# Substitutions in a minibinder against a PB1 domain-containing protein

The target was a PB1 domain-containing protein from Clupeocephala.

Target sequence: LINSFSSYLCVYLFVRLCSHVYLCVPSQFGAEFRRFSLDRSKPGRFDEFYGLLQHVHRIPNVELLVGYADVHGDLLPINNDDNYHKAISTASPLLRLFLQRKGKHRGSV

Starting minibinder sequence: MELLFEETVYIEGDPDAYAIVEKWRFEEDGEEYIDFFIHIIRNGKQIFILEIEMPAKYYSLKKLNEVIENGRDLARVL

Backbone model:
């Protein structure tokens, strides 16, 4: 389900970006909520998107597991070009991300 | 919503790109929040926007500086 707190502000604040062309991509890492614009007409490759996420969340050297919630609320992965493009093509107006540090509970070395 | 701060962040060696960092305040359900906007401008056009939202109790001047550097980093890479 949509986080109603984030959804309301996201829609109002990103209207100026022409919502027909740009997705609002809310995501959370830690105690902060971050939302950014994504041009759905030029989605690019998954590895570029992955790098952008690391910059957005200021974690450039952290391995992440990335997923999104589909229209039914099911968590699906984003880890290659095919499922990245599927996520973008099926999301509107939000692409809700779920980020998890890989190996967080096992003590990475 | 109330605008508290705005700064334009220029990129050394790149006259075509900069970031505008804004800090806003709002209240919802009796709790105060801080909302940052980072606008990335290239060649006079906004090409990216990032919003960072947090409860006001987690805000500090250190966080503002981190957000400004986040804007600088994004303007450099985008």
């Amino acid at each position: 389900l949509i986080n109603s707190f984030s959804s309301y502000l996201c829609v109002y604040l990103f209207v100026r970006l022409c919502s027909h062309v740009y997705l609002c991509v809310p995501s959370q890492f830690g105690a902060e909520f971050r939302r950014f614009s994504l041009d759905r007409s030029k989605p690019g490759r998954f590895d570029e998107f992955y790098g952008l996420l690391q910059h957005v969340h200021r974690i450039p050297n952290v391995e992440l597991l990335v997923g999104y919630a589909d229209v039914h609320g099911d968590l699906l992965p984003i880890n290659n070009d095919d499922n990245y493009h599927k996520a973008i093509s099926t999301a509107s107006p939000l692409l809700r991300l779920f980020l998890q540090r890989k190996g967080k509970h096992r003590g990475s070395v | 919503m109330e605008l508290l701060f705005e700064e334009t962040v220029y990129i050394e060696g790149d006259p075509d790109a900069y970031a505008i960092v804004e800090k806003w305040r709002f209240e919802e359900d009796g709790e105060e929040y801080i909302d940052f906007f980072i606008h990335i401008i290239r060649n006079g056009k906004q090409i990216f926007i990032l919003e960072i939202e947090m409860p006001a109790k987690y805000y500090s001047l250190k966080k503002l500086n981190e957000v400004i550097e986040n804007g600088r980093d994004l303007a450099r890479v985008l």

All structures were modelled, and every gain, loss or lack of effect described here was estimated by computation rather than measured.

Variant 1. Y33L left predicted affinity essentially unchanged from the starting design, which served as the reference. Position 33, on the binder's third strand, made no persistent contact with the target as either tyrosine or leucine, so the aromatic ring had no evident part in the interface. The substitution was not kept.

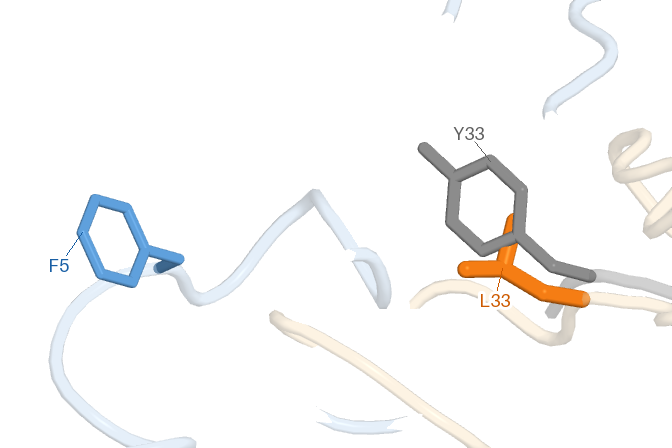
Y33L near target F5, with the old side chain in gray, the new one in orange and target residues in blue. Only one of the repeated predictions is pictured each time, with dashes for its possible hydrogen bonds; the text counts only contacts that most of the models share.

Variant 2. L50M/L74F was level with the reference by the score and was not adopted. On the binder's fourth strand, L50 had rested against target V56, and methionine reached target F36 as well. On the binder's helix, F74 extended the packing of L74 from target H55 to L52 and V56. However, binder N70 lost its hydrogen bonds to target R34 and the H55 backbone, and binder D73 lost its bond to H55. The added packing may have offset these polar losses.

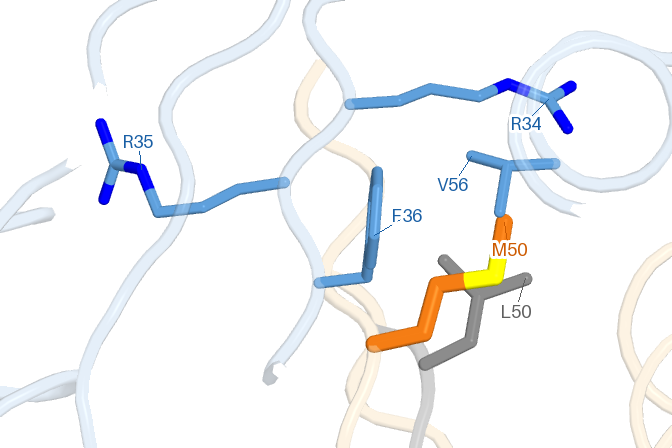
L50M with target R34, R35, F36 and V56.

Variant 3. F48Y/E66N was predicted to impair binding. In the reference, F48 on the fourth strand lay against target F36 and L52, while E66 on the helix formed a salt bridge with target R58. The variant could not be placed reliably on the target, so its contacts were unknown. A hydroxyl in a hydrophobic patch or the removal of a complementary charge could each have been responsible.

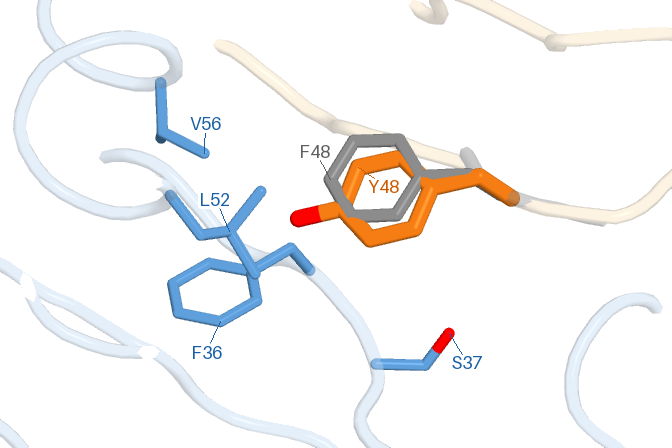
F48Y with target F36, S37, L52 and V56.

Variant 4. I49L had no appreciable effect on predicted affinity, and the reference stood. The side chain on the fourth strand switched its packing from target L17 to F14, while the backbone kept its hydrogen bonds to target S37. Such bonds do not involve the binder's side chain, which may explain why either hydrophobic isomer served.

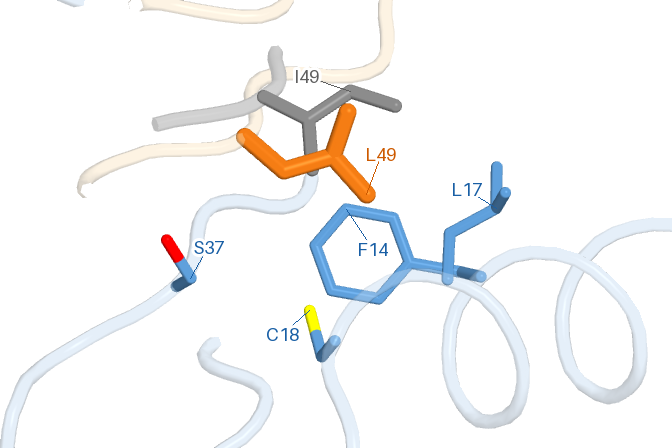
I49L with target F14, L17, C18 and S37.

Variant 5. With L50Y/I52M, predicted affinity decreased. These residues on the same face of the fourth strand had packed against target V56 and R34, respectively. No dependable pose emerged for the variant. A rigid ring at position 50 might have crowded the interface, but its effect could not be separated from that of M52.

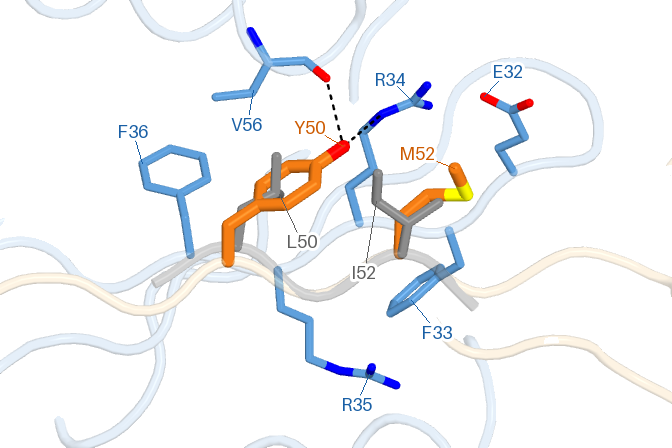
L50Y/I52M with target E32 to F36 and V56.

Variant 6. E28G/F48L was predicted to destabilize the complex. On the binder's second strand, glycine gave up the contact that E28 had made with target F5. L48 still met target F36 but no longer reached L52. The smaller side chain plausibly covered the hydrophobic patch less well, although glycine, which tends to weaken strands, may also have contributed.

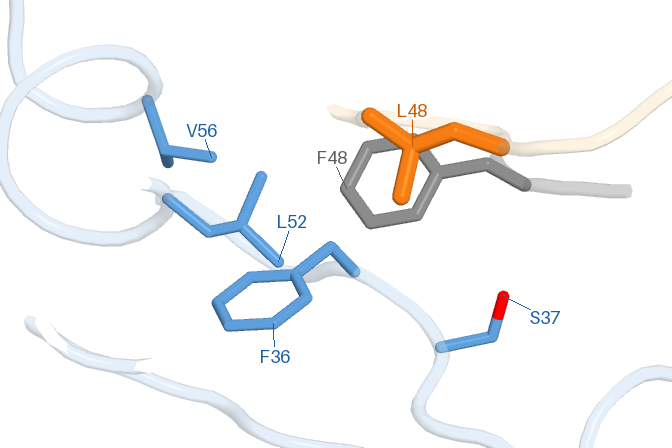
F48L with target F36, S37, L52 and V56.

Variant 7. L50Y/D73T was inferior by the score. It replaced the leucine that touched target V56 and the helix aspartate that hydrogen-bonded to target H55, and the resulting pose was too uncertain to interpret. Tyrosine at position 50 had now appeared in two unfavorable pairs, which cast suspicion on it without isolating its effect.

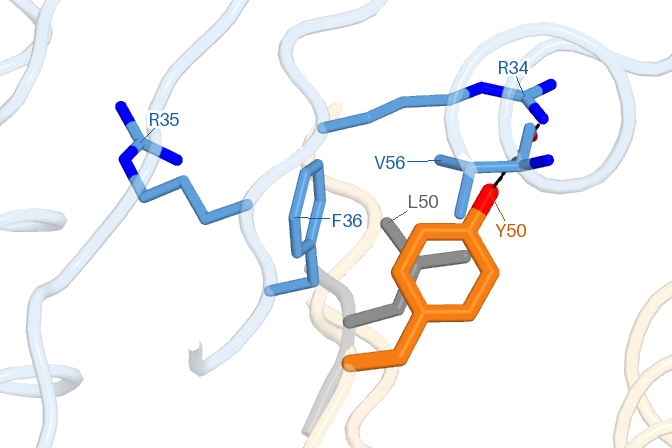
L50Y with target R34, R35, F36 and V56.

Variant 8. L50I alone decreased predicted affinity. Leucine had packed against target V56, whereas the isoleucine variant had no well-defined placement. The two residues are equal in size and similarly hydrophobic, so shape was the likely issue: isoleucine branches next to the backbone, while leucine and the apparently tolerated methionine carry their bulk farther out.

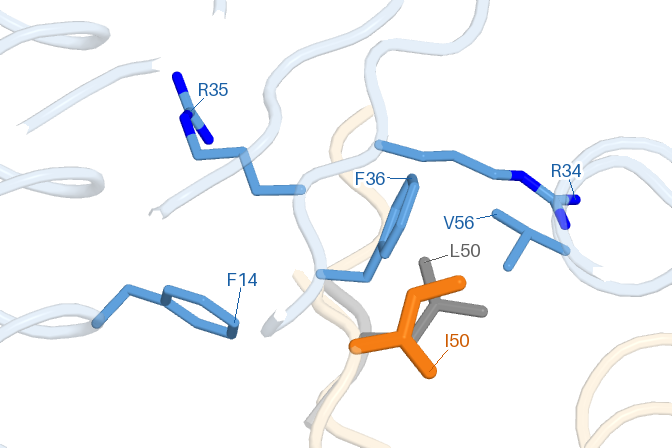
L50I with target F14, R34, R35, F36 and V56.

Variant 9. I52H was predicted neither to improve nor to impair binding, and it was set aside. Isoleucine had only packed against target R34, whereas histidine packed against and hydrogen-bonded to both E32 and R34, consistent with a polar ring suiting these charged neighbors. Binder F48 and L50 also gained contacts with target S37 and R34, respectively. Binder N70, however, lost both its hydrogen bonds, so the gains and losses may have cancelled.

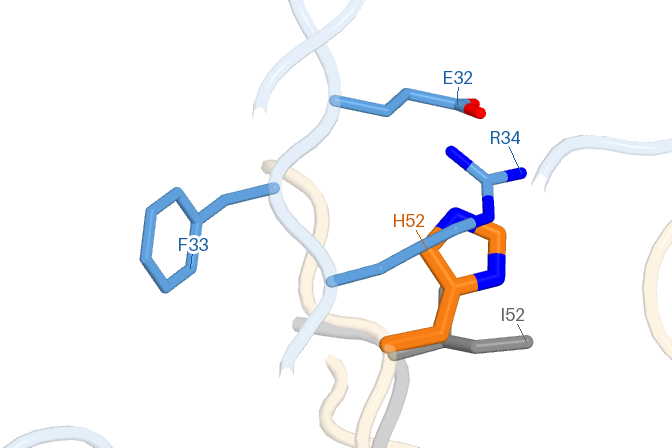
I52H with target E32, F33 and R34.

Variant 10. N65E/V77I increased predicted affinity and became the new reference. Both positions lay on the helix. Neither asparagine nor glutamate at position 65 engaged the target consistently, and I77 packed against target H55 just as V77 had. The extra carbon may have covered the histidine ring better, or glutamate may have favored the helix, but the contacts did not show which substitution mattered.

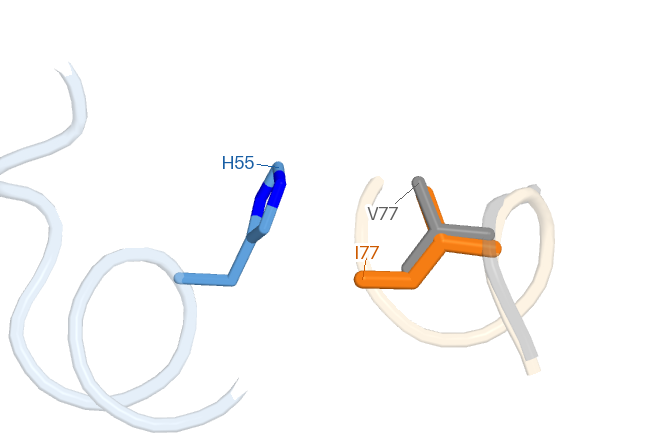
V77I with target H55.

Variant 11. N70D was predicted to destabilize the complex relative to the new reference. From the helix, asparagine had hydrogen-bonded to target R34 and the H55 backbone while packing against R58. Aspartate kept the packing and added a salt bridge with R58, but lost both hydrogen bonds. The pose shifted, bringing binder L74 against target H55 and breaking the bond from binder D73 to that residue. Aspartate cannot donate a hydrogen bond to a backbone carbonyl as an amide can, and the new charge pair apparently did not compensate.

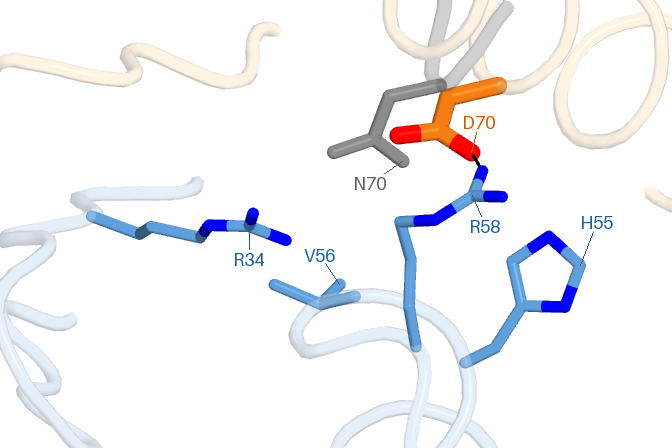
N70D with target R34, H55, V56 and R58.

Variant 12. Predicted affinity also decreased with K63L/N70W. On the helix, leucine removed the salt bridge between K63 and target E32 and made no lasting contact of its own. W70 packed against target R34, V56 and R58 and retained a hydrogen bond to the H55 backbone, but not the one to R34. Binder D73 lost its bond to target H55, and binder E53 its backbone bond to target F33. The bulky ring may have disturbed the polar network, though it was not tested alone.

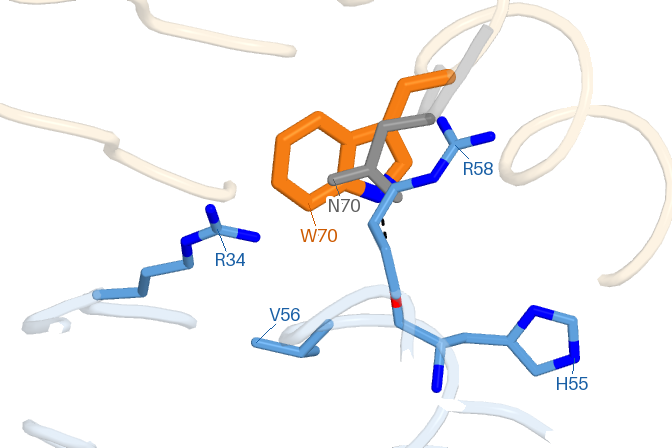
N70W with target R34, H55, V56 and R58.

Variant 13. F26L/L74F was predicted to impair binding. Position 26, on the second strand, merely exchanged a glancing contact with target Y8 for one with S6. L74 had only grazed target L52 and H55 in this reference, whereas F74 packed against both and against V56. As in variant 2, the hydrogen bonds of binder N70 and D73 disappeared. This recurrence suggested that F74 gained packing at their expense, although the decrease could not be assigned to it alone.

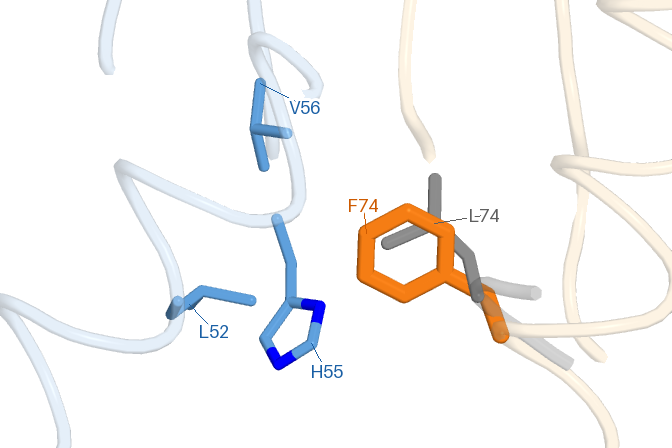
L74F with target L52, H55 and V56.

Variant 14. K63Y was superior by the score and was carried forward as the reference. The lysine's salt bridge with target E32 gave way to a faint contact between tyrosine and target R34, and binder E53 lost its backbone bond to target F33. These contacts did not explain the gain. They did show that both bonds were dispensable here, making their loss a less likely cause of the decrease in variant 12.

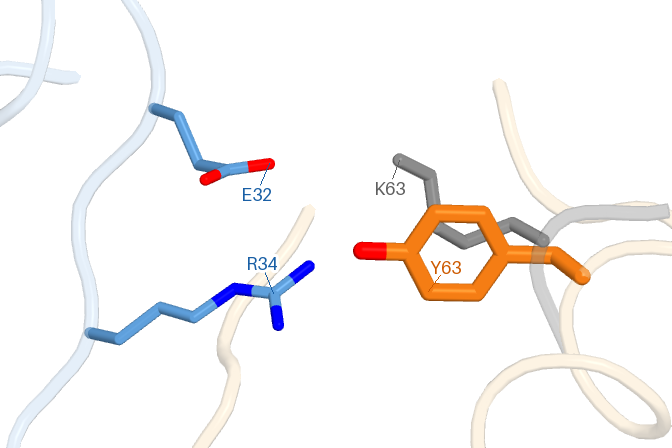
K63Y with target E32 and R34.

Variant 15. F26Y/R72E was predicted to stabilize the complex, and the reference was updated again. Neither position 26 on the second strand nor position 72 on the helix had a sustained target contact before or after. Binder E69, however, gained a salt bridge with target R58. Removing the nearby positive charge of R72 may have freed E69 for this pairing, but a contribution from Y26 could not be excluded.

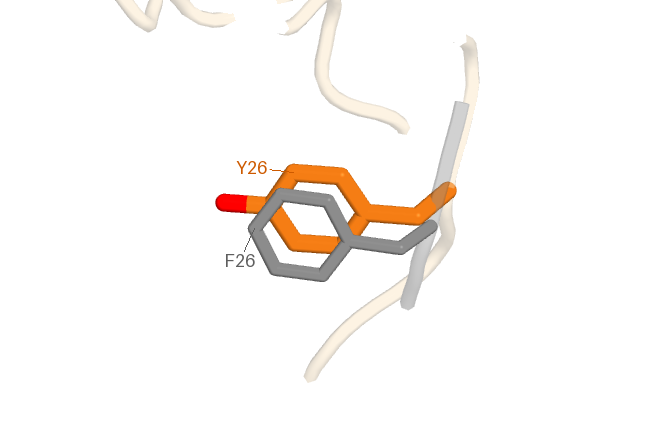
F26Y, with no target residue near enough to be drawn.

Variant 16. F48N/L50Q sharply decreased predicted affinity and was discarded. In the reference, F48 and L50 covered target F36, L52 and V56 from the fourth strand. With amides at both positions, no credible pose was obtained. Polar groups would find few partners against those side chains, so the result was consistent with the loss of the interface's hydrophobic center.

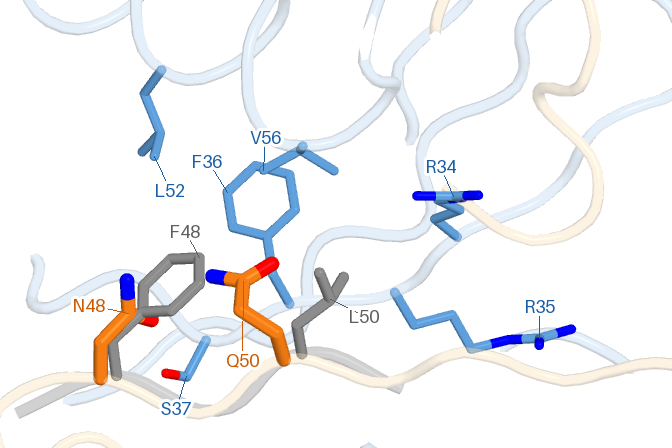
F48N/L50Q laid onto the reference pose, with target R34 to S37, L52 and V56.

The best design was variant 15, which carried F26Y/K63Y/N65E/R72E/V77I. It was far superior to the starting design by the score, and its interface was predicted with confidence.

Final sequence: MELLFEETVYIEGDPDAYAIVEKWRYEEDGEEYIDFFIHIIRNGKQIFILEIEMPAKYYSLKYLEEVIENGEDLARIL

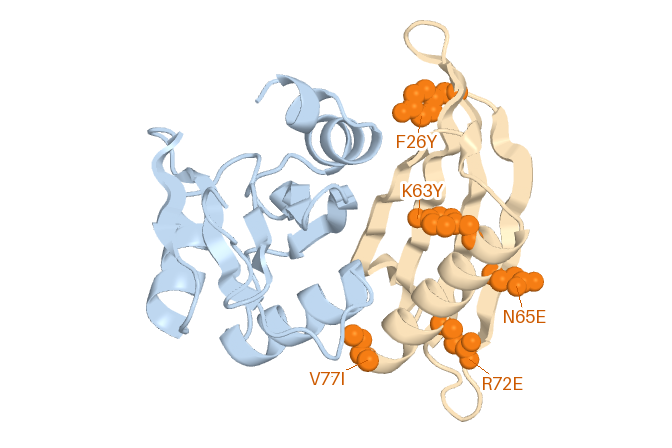
The final complex, with the target in pale blue, the binder in pale orange and side chains that differ from the start as orange spheres.

For this target, the predictions favored a binder strand paired with the target's strand, through backbone hydrogen bonds from binder I49 to target S37 and from binder E51 to target R35. Binder E53 added a salt bridge to R35. The favored hydrophobic center was binder F48 against target F36 and L52, with binder L50 against target V56. Position 49, which in the final model met target L9 and Y12, had accepted either isoleucine or leucine, and position 52 either isoleucine or histidine.

On the binder's helix, the predictions favored a small neutral amide at position 70 bridging target R34 and the H55 backbone, D73 and I77 against target H55, and acidic E69 paired with target R58. Tyrosine was preferred to lysine at position 63. They disfavored isoleucine at 50, aspartate at 70, and polar residues at 48 and 50 together. On the weaker evidence of paired substitutions, they also argued against leucine or tyrosine at 48, tyrosine at 50, and large rings at 70 or 74, which added packing but coincided with lost hydrogen bonds around target H55.